Biochemist: What surface does this nanobody cover on the minor capsid protein of Salinicoccus roseus?

The target sequence: MFVESLVNHINANTDLNVSMNIRTEDSVLLRIAPSSPDPFNMDMQHSKNFSFQILTKHSNQFLAYSWIEQISQLLHGLSYSDIQDDDYNLIVLEETTSPNFVETNSSNQHIYTAIYNAEIIRK

The starting nanobody, numbered sequentially rather than by an antibody scheme: QVQLVESGGGLVQAGGSLRLSCAASGFTFSTHKMHWYRQAPGKEREWVAAISYEDDIPHYADSVKGRFTISRDNAKNTVYLQMNSLKPEDTAVYYCNVREYYGGYLVADYWGQGTQVTVSA

Modelled complex:
Amino acid sequence: MFVESLVNHINANTDLNVSMNIRTEDSVLLRIAPSSPDPFNMDMQHSKNFSFQILTKHSNQFLAYSWIEQISQLLHGLSYSDIQDDDYNLIVLEETTSPNFVETNSSNQHIYTAIYNAEIIRK
Amino acid sequence: QVQLVESGGGLVQAGGSLRLSCAASGFTFSTHKMHWYRQAPGKEREWVAAISYEDDIPHYADSVKGRFTISRDNAKNTVYLQMNSLKPEDTAVYYCNVREYYGGYLVADYWGQGTQVTVSA
């Protein structure tokens, strides 16, 4: 669905391997975050919002940061035509939490995160 | 000096198969994500597939998913694109691509010369 098209776009336009599956090795995770209720239910706009979180982890802290910064740079420039999805166009993507350090876990992997809100509209 | 050399293109009937190769040199192949792009006459270059260097995980454009398979051989510094069930709309010049980043910023973008794939109806 649209989140899969988003993941595909990130993988096409970065040197990263983003997936929605949690991994123990150094990795980049995209997961759906809790989102606000849909602000529309009966009008012709067909617009909806969802939030997602990027988590990078790497034993090299510069790489963990570089990975999330690469995604942040890509996502800042998106327009509705940049994501190819059969059902929806992207209207706007907002970085609601900029890349920041989360923790160093017990496996000595450094973790960074950023949070985004996407507004999409039915074609 | 980074070099990417594509080969394996040709003329094939619809429903047929081709295997493209891209020989790479001048960088550490085993630590770089590799991409295939294509460009049909009069159209913009479009992304086709990518393969990560970590666990060789592939990614595909929707238009080729299930028909194309990307793979890599780190011992030969070569990335492959197996193209099955070819359609006339797959007709294009196919390019191999690798990118270099410093931090979050693209610092270099390398392309091969391309290989022509022509799919006849």
């Amino acid at each position: 669905m649209f989140v899969e098209s988003l993941v595909n776009h990130i993988n096409a336009n970065t040197d990263l391997n983003v997936s929605m599956n949690i991994r123990t090795e150094d990795s980049v995770l995209l997961r759906i975050a809790p989102s606000s209720p849909d602000p529309f239910n009966m009008d012709m706009q067909h617009s909806k919002n969802f939030s997602f979180q990027i988590l990078t982890k790497h034993s090299n802290q510069f790489l963990a940061y570089s990975w999330i910064e690469q995604i942040s740079q890509l996502l800042h420039g998106l327009s509705y035509s940049d994501i190819q999805d059969d059902d929806y166009n992207l209207i706007v993507l907002e970085e609601t939490t900029s890349p920041n350090f989360v923790e160093t876990n017990s496996s000595n992997q450094h973790i960074y995160t950023a949070i985004y809100n996407a507004e999409i509209i039915r074609k | 000096q980074v070099q990417l050399v594509e080969s394996g293109g040709g003329l094939v009937q619809a429903g047929g198969s081709l295997r493209l190769s891209c020989a790479a040199s001048g960088f550490t192949f085993s630590t770089h994500k590799m991409h295939w792009y294509r460009q049909a006459p009069g159209k913009e270059r479009e992304w086709v597939a990518a393969i990560s260097y970590e666990d060789d995980i592939p990614h595909y454009a929707d238009s080729v998913k299930g028909r194309f398979t990307i793979s890599r051989d780190n011992a030969k510094n070569t990335v492959y694109l197996q193209m099955n069930s070819l359609k006339p709309e797959d007709t294009a010049v196919y390019y191999c691509n690798v990118r270099e980043y410093y931090g979050g910023y693209l610092v270099a973008d390398y392309w091969g010369q391309g290989t022509q794939v022509t799919v006849s109806a």

Structural biologist: It covers a helix bearing the target's Asn8, Asn11, Ala12 and Asn13, the following loop from Thr14 to Asn17, and the outlying Arg23, Gln70 and Gln73. All structures and binding outcomes here are computed, not measured.

Biochemist: The first candidate is Y53E, in CDR2, where the tyrosine grazes the target's Asp15 and Trp67. Would it be predicted to bind any differently from the starting design?

Structural biologist: Yes, more weakly, and with no reliable pose. A carboxylate near Asp15 may be unwelcome in this setting, though such light contacts explain little.

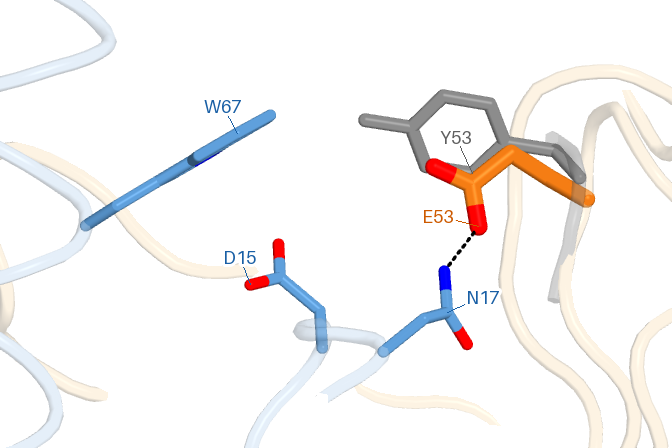
Y53E near the target's Asp15, Asn17 and Trp67, with the old side chain gray, the new one orange and target residues blue. Here and below, any dashes link polar atoms that lie close in one sampled model; only those that persist from model to model count as bonds in the text.

Biochemist: In T31Y/D55G/Y101F, Thr31 in CDR1 has no steady contact, and Asp55 in CDR2 forms a salt bridge with the target's Arg23, near Glu25. Tyr101 in CDR3 hydrogen-bonds to the Asn13 backbone and rests against Thr14, Asp15 and Gln70. How would you classify the prediction?

Structural biologist: Strongly affinity-reducing, with no dependable placement. Losing the salt bridge could matter, but the three effects can't be separated.

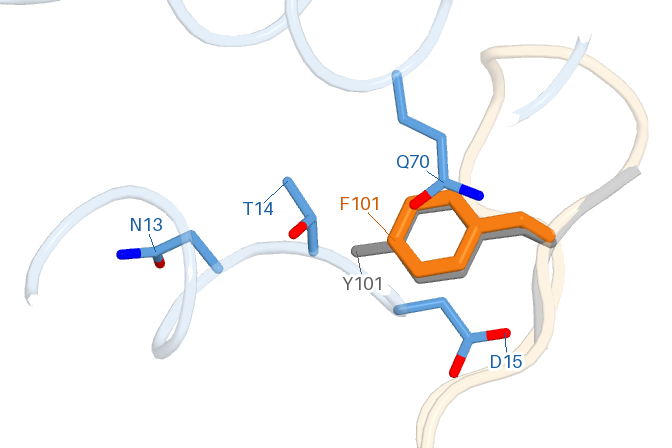
Y101F beside the target's Asn13, Thr14, Asp15 and Gln70.

Biochemist: Arg99 in CDR3 hydrogen-bonds to the backbone of the target's Ala12. Does R99K reduce predicted affinity?

Structural biologist: No, it raises it, and this becomes the current lead. Lysine only brushes Ala12, the binder's Tyr101 leaves Gln70, and its Asp62 approaches the like-charged Glu4 of the target. None of that explains the gain, though a slimmer cation may fit more easily against the helix.

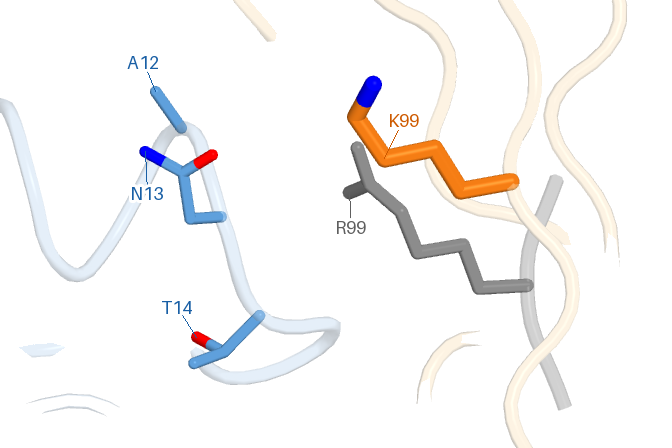
R99K beside the target's Ala12, Asn13 and Thr14.

Biochemist: Tyr101 now hydrogen-bonds to the target's backbone at Asn13 and Thr14, and lies against Thr14 and Asp15. Would Y101H change predicted binding relative to the current lead?

Structural biologist: Yes, it is far weaker, without a trustworthy pose. The smaller, more polar ring probably covers that stretch less well.

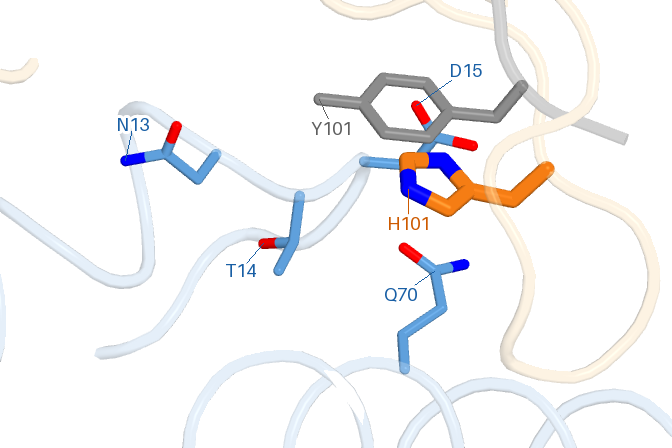
Y101H with the target's Asn13, Thr14, Asp15 and Gln70.

Biochemist: Ser52 in CDR2 lightly touches the target's Asn17. Is S52R predicted to be enhancing, reducing or neutral?

Structural biologist: Heavily affinity-reducing, and no clear arrangement emerges. I suspect there is too little room for arginine beside the target's loop.

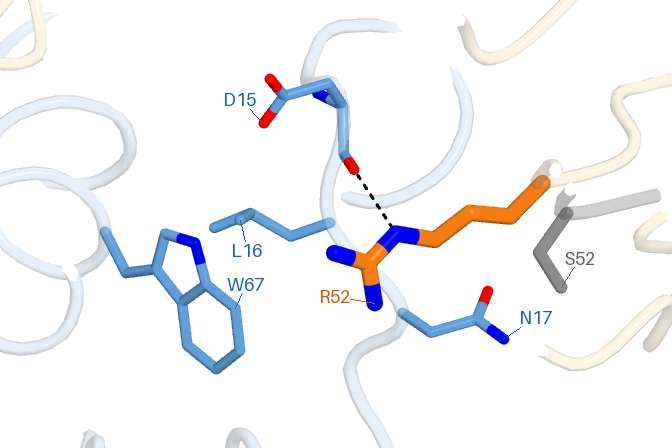
S52R near the target's Asp15, Leu16, Asn17 and Trp67.

Biochemist: Lys33 in CDR1 hydrogen-bonds to the target's backbone at Asn11, Thr14 and Leu16, and leans on Asp15. Does K33G lower the computed affinity?

Structural biologist: Yes, sharply, leaving the pose uncertain. Backbone carbonyls exposed at the end of a helix suit a lysine's ammonium group, so glycine probably removes an anchor.

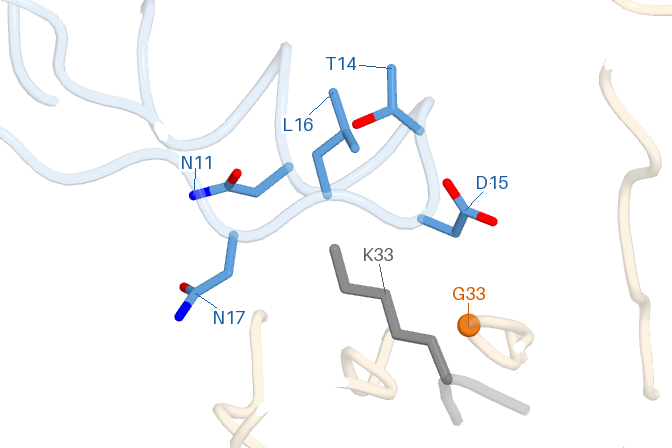
K33G with the target's Asn11 and Thr14 through Asn17.

Biochemist: Would Y101K, replacing the ring that lies along the target's Asn13 to Asp15, alter predicted binding?

Structural biologist: Yes, it becomes much weaker, with no settled pose. A positive charge near Asp15 might look attractive, but a flexible chain apparently can't substitute for a broad, flat ring.

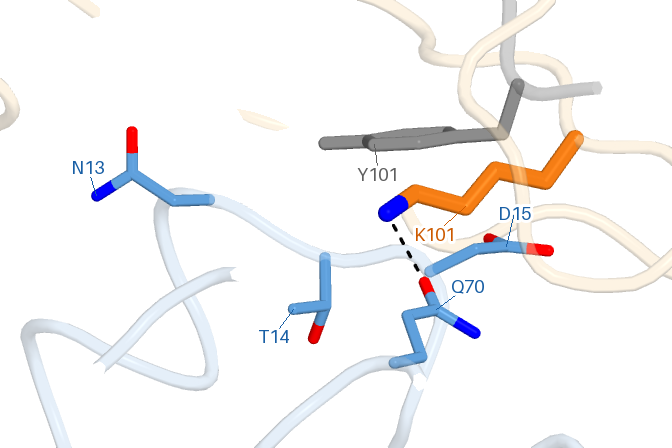
Y101K beside the target's Asn13, Thr14, Asp15 and Gln70.

Biochemist: S52T/H59E/Y101A changes that same tyrosine, the serine by the target's Asn17, and His59 in CDR2, which hydrogen-bonds to and presses against both Asn11 and Asn17. Which class does the prediction fall in?

Structural biologist: Affinity-reducing, by a wide margin, and the placement is unreliable. Losing the ring at 101 would fit the earlier results, but either other mutation could contribute.

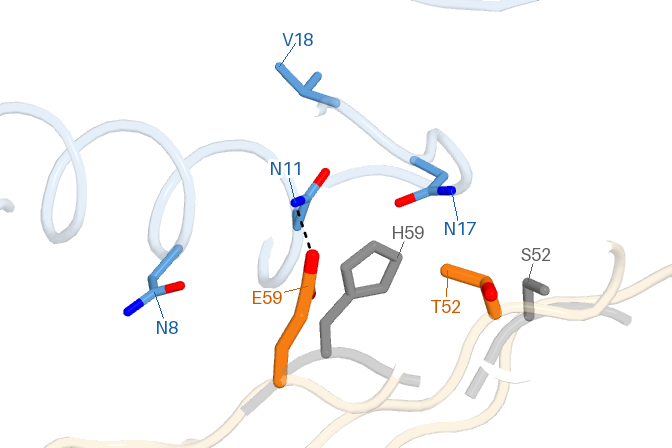
H59E and S52T near the target's Asn8, Asn11, Asn17 and Val18.

Biochemist: D55Y/H59L/G104N also replaces His59. In the current lead, Asp55 only skims the target's Arg23, and Gly104 in CDR3 just reaches Gln70 and Gln73. Is affinity expected to drop?

Structural biologist: Yes, steeply, with no convincing pose. Leucine can't hydrogen-bond to the target's asparagines, and the other two mutations add bulk. No single one can be blamed.

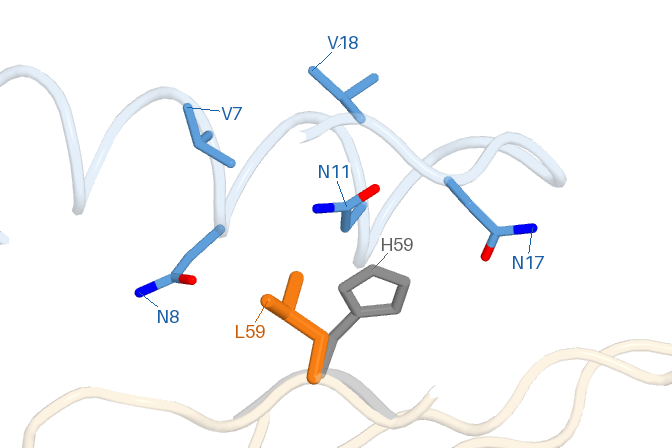
H59L, laid onto the earlier design's pose, near the target's Asn8, Asn11 and Asn17.

Biochemist: What about H59S alone, replacing the histidine that bridges the target's Asn11 and Asn17? Any difference in predicted binding?

Structural biologist: Yes, it is weaker. Serine keeps only a faint contact with Asn11, although the binder's Tyr37 gains a hydrogen bond to the Ala12 backbone. Serine is probably too short to engage Asn11 properly.

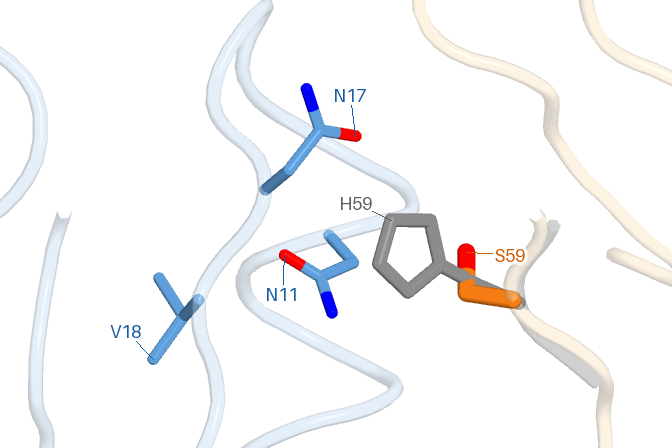
H59S beside the target's Asn11, Asn17 and Val18.

Biochemist: In H35D/S52D/Y105H, His35 in CDR1 sits against the target's Ala12, Ser52 is by Asn17, and Tyr105 in CDR3 rests on Gln73. How does the prediction classify it?

Structural biologist: As greatly affinity-reducing, with no credible pose. Burying a carboxylate against alanine could be costly, as could charge at 52, but neither is isolated here.

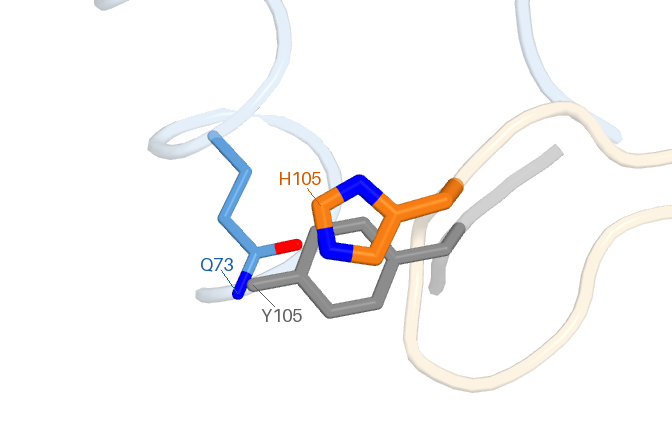
Y105H beside the target's Gln73.

Biochemist: Does S52E by itself, at that light contact with the target's Asn17, reduce predicted affinity?

Structural biologist: Yes, severely, and the binder finds no definite position. Both arginine and glutamate fare badly here, which suggests a problem with size or buried charge of either sign.

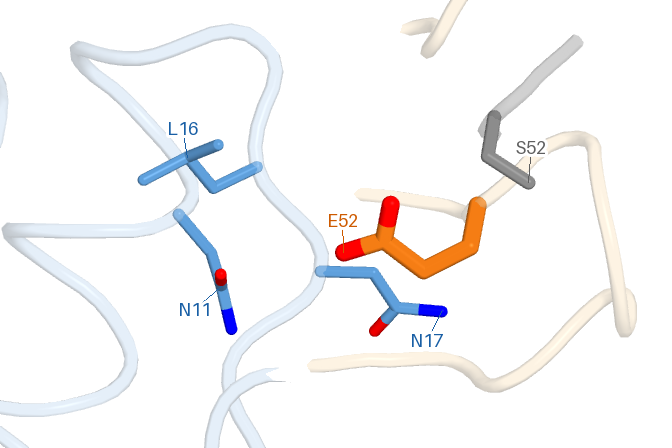
S52E near the target's Asn11, Leu16 and Asn17.

Biochemist: Lys99 makes only glancing contact with the target's Ala12. Would K99N bind any differently in the model?

Structural biologist: Yes, far more weakly, with no firm pose. The lysine may matter more than its contacts suggest, perhaps by bringing positive charge toward the helix's carbonyl-rich end.

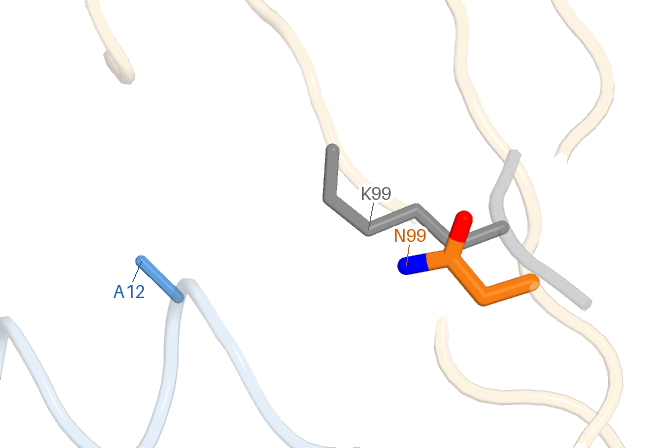
K99N beside the target's Ala12.

Biochemist: And how would you classify the predicted effect of K99W, at the same spot by the target's Ala12?

Structural biologist: Strongly affinity-reducing, again without a reliable pose. Neither a small nor a bulky neutral residue serves, so a long, flexible cation seems preferred.

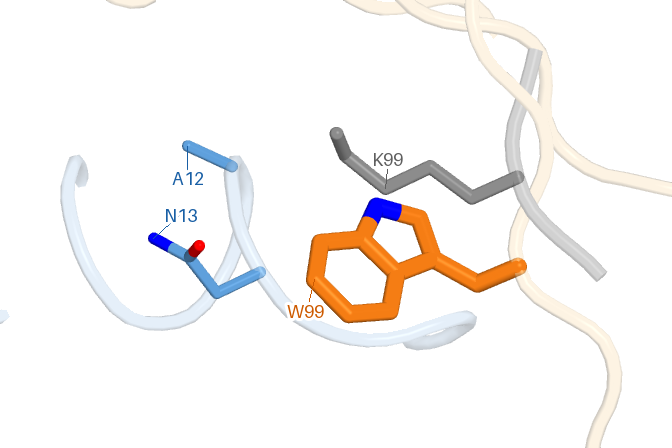
K99W beside the target's Ala12 and Asn13.

Biochemist: In Y53E/H59N/Y101F, Tyr53 now has no steady contact, His59 bridges the target's Asn11 and Asn17, and Tyr101 bonds to the Asn13 and Thr14 backbone. Does the combination reduce predicted affinity?

Structural biologist: No, it raises it, and all three mutations join the current lead. Glu53 brushes Asp15 and Asn17, Asn59 keeps a hydrogen bond to Asn11, and Phe101 lies against Asn13, Thr14 and Asp15. The binder's Trp47 gains a backbone hydrogen bond with the target's Gln84, while its Asp62 nears the like-charged Asp86.

The ring at 101 apparently matters more than the hydroxyl, and an amide at 59 may reach where serine couldn't. Still, no single mutation earns the credit. Y53E alone and Y101F with other partners both fared worse on the starting design, so context appears to matter.

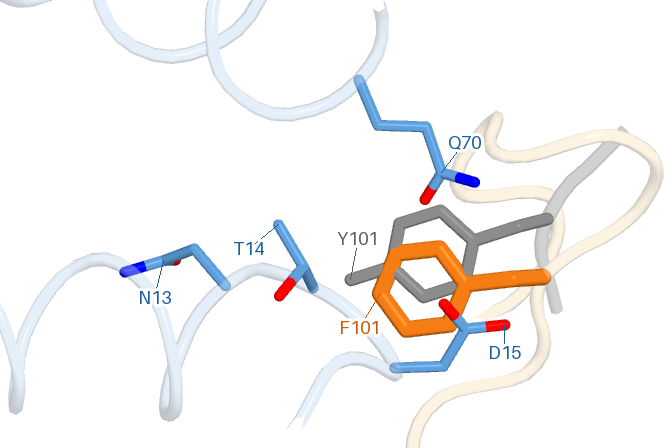
Y101F against the target's Asn13, Thr14, Asp15 and Gln70.

Biochemist: Pro58 in CDR2 has no steady contact with the target. Would P58T change predicted binding compared with this new lead?

Structural biologist: Yes, it is much stronger, and the mutation is kept. Threonine makes no steady contact either, but the binder's Lys33 and Ser52 now settle against the target's Asn17, and Asp56 takes over a salt bridge to Arg23 from Asp55. Removing proline's backbone constraint may let CDR2 seat itself better.

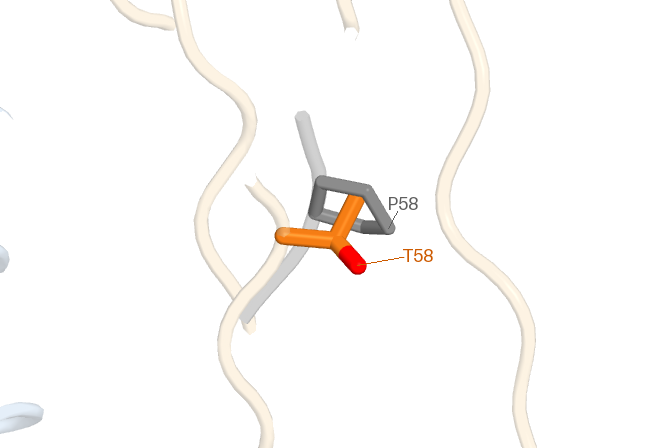
P58T, with no target residue close enough to be drawn.

Biochemist: Which design comes out best overall?

Structural biologist: That one, carrying Y53E/P58T/H59N/R99K/Y101F. It is predicted to bind far better than the starting design, with a confidently modelled interface.

Its sequence: QVQLVESGGGLVQAGGSLRLSCAASGFTFSTHKMHWYRQAPGKEREWVAAISEEDDITNYADSVKGRFTISRDNAKNTVYLQMNSLKPEDTAVYYCNVKEFYGGYLVADYWGQGTQVTVSA

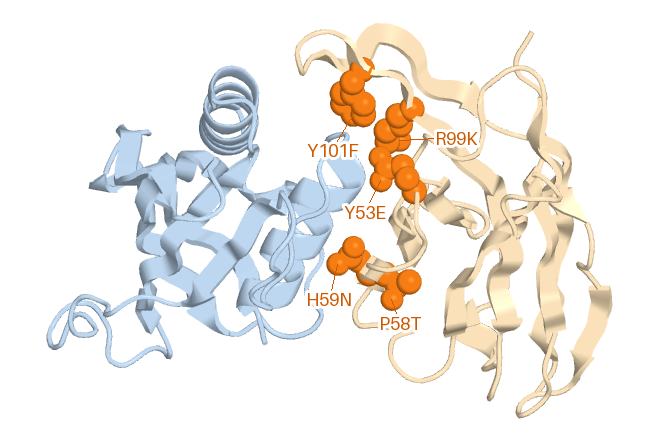
The final complex, with the target pale blue, the binder pale orange and side chains that differ from the start as orange spheres.

Biochemist: So what does this target want from a binder?

Structural biologist: The predictions favor a close fit where the target's helix turns into the loop, from Asn11 to Asn17. On the binder, that means lysine at 33 to bond with the backbone, lysine at 99, and a six-membered aromatic ring at 101 along Asn13 to Asp15. They also favor a small, uncharged residue at 52, a polar side chain at 59 long enough to bond with Asn11, and threonine over proline at 58.

Around that core, the binder's His35 and Trp47 cover Ala12, Glu53 hydrogen-bonds to Asn17, and the Tyr60 backbone bonds to Asn8. Its Asp56 and Lys65 form salt bridges with the target's Arg23 and Glu4. These are modelled contacts whose individual worth is unknown.

The predictions argue against stripping the side chain from 33, long charged residues at 52, serine at 59, neutral replacements at 99, and histidine or lysine at 101. They also caution against judging a position by its contacts alone, since 52, 58 and 99 make little or no contact yet shift predicted binding greatly.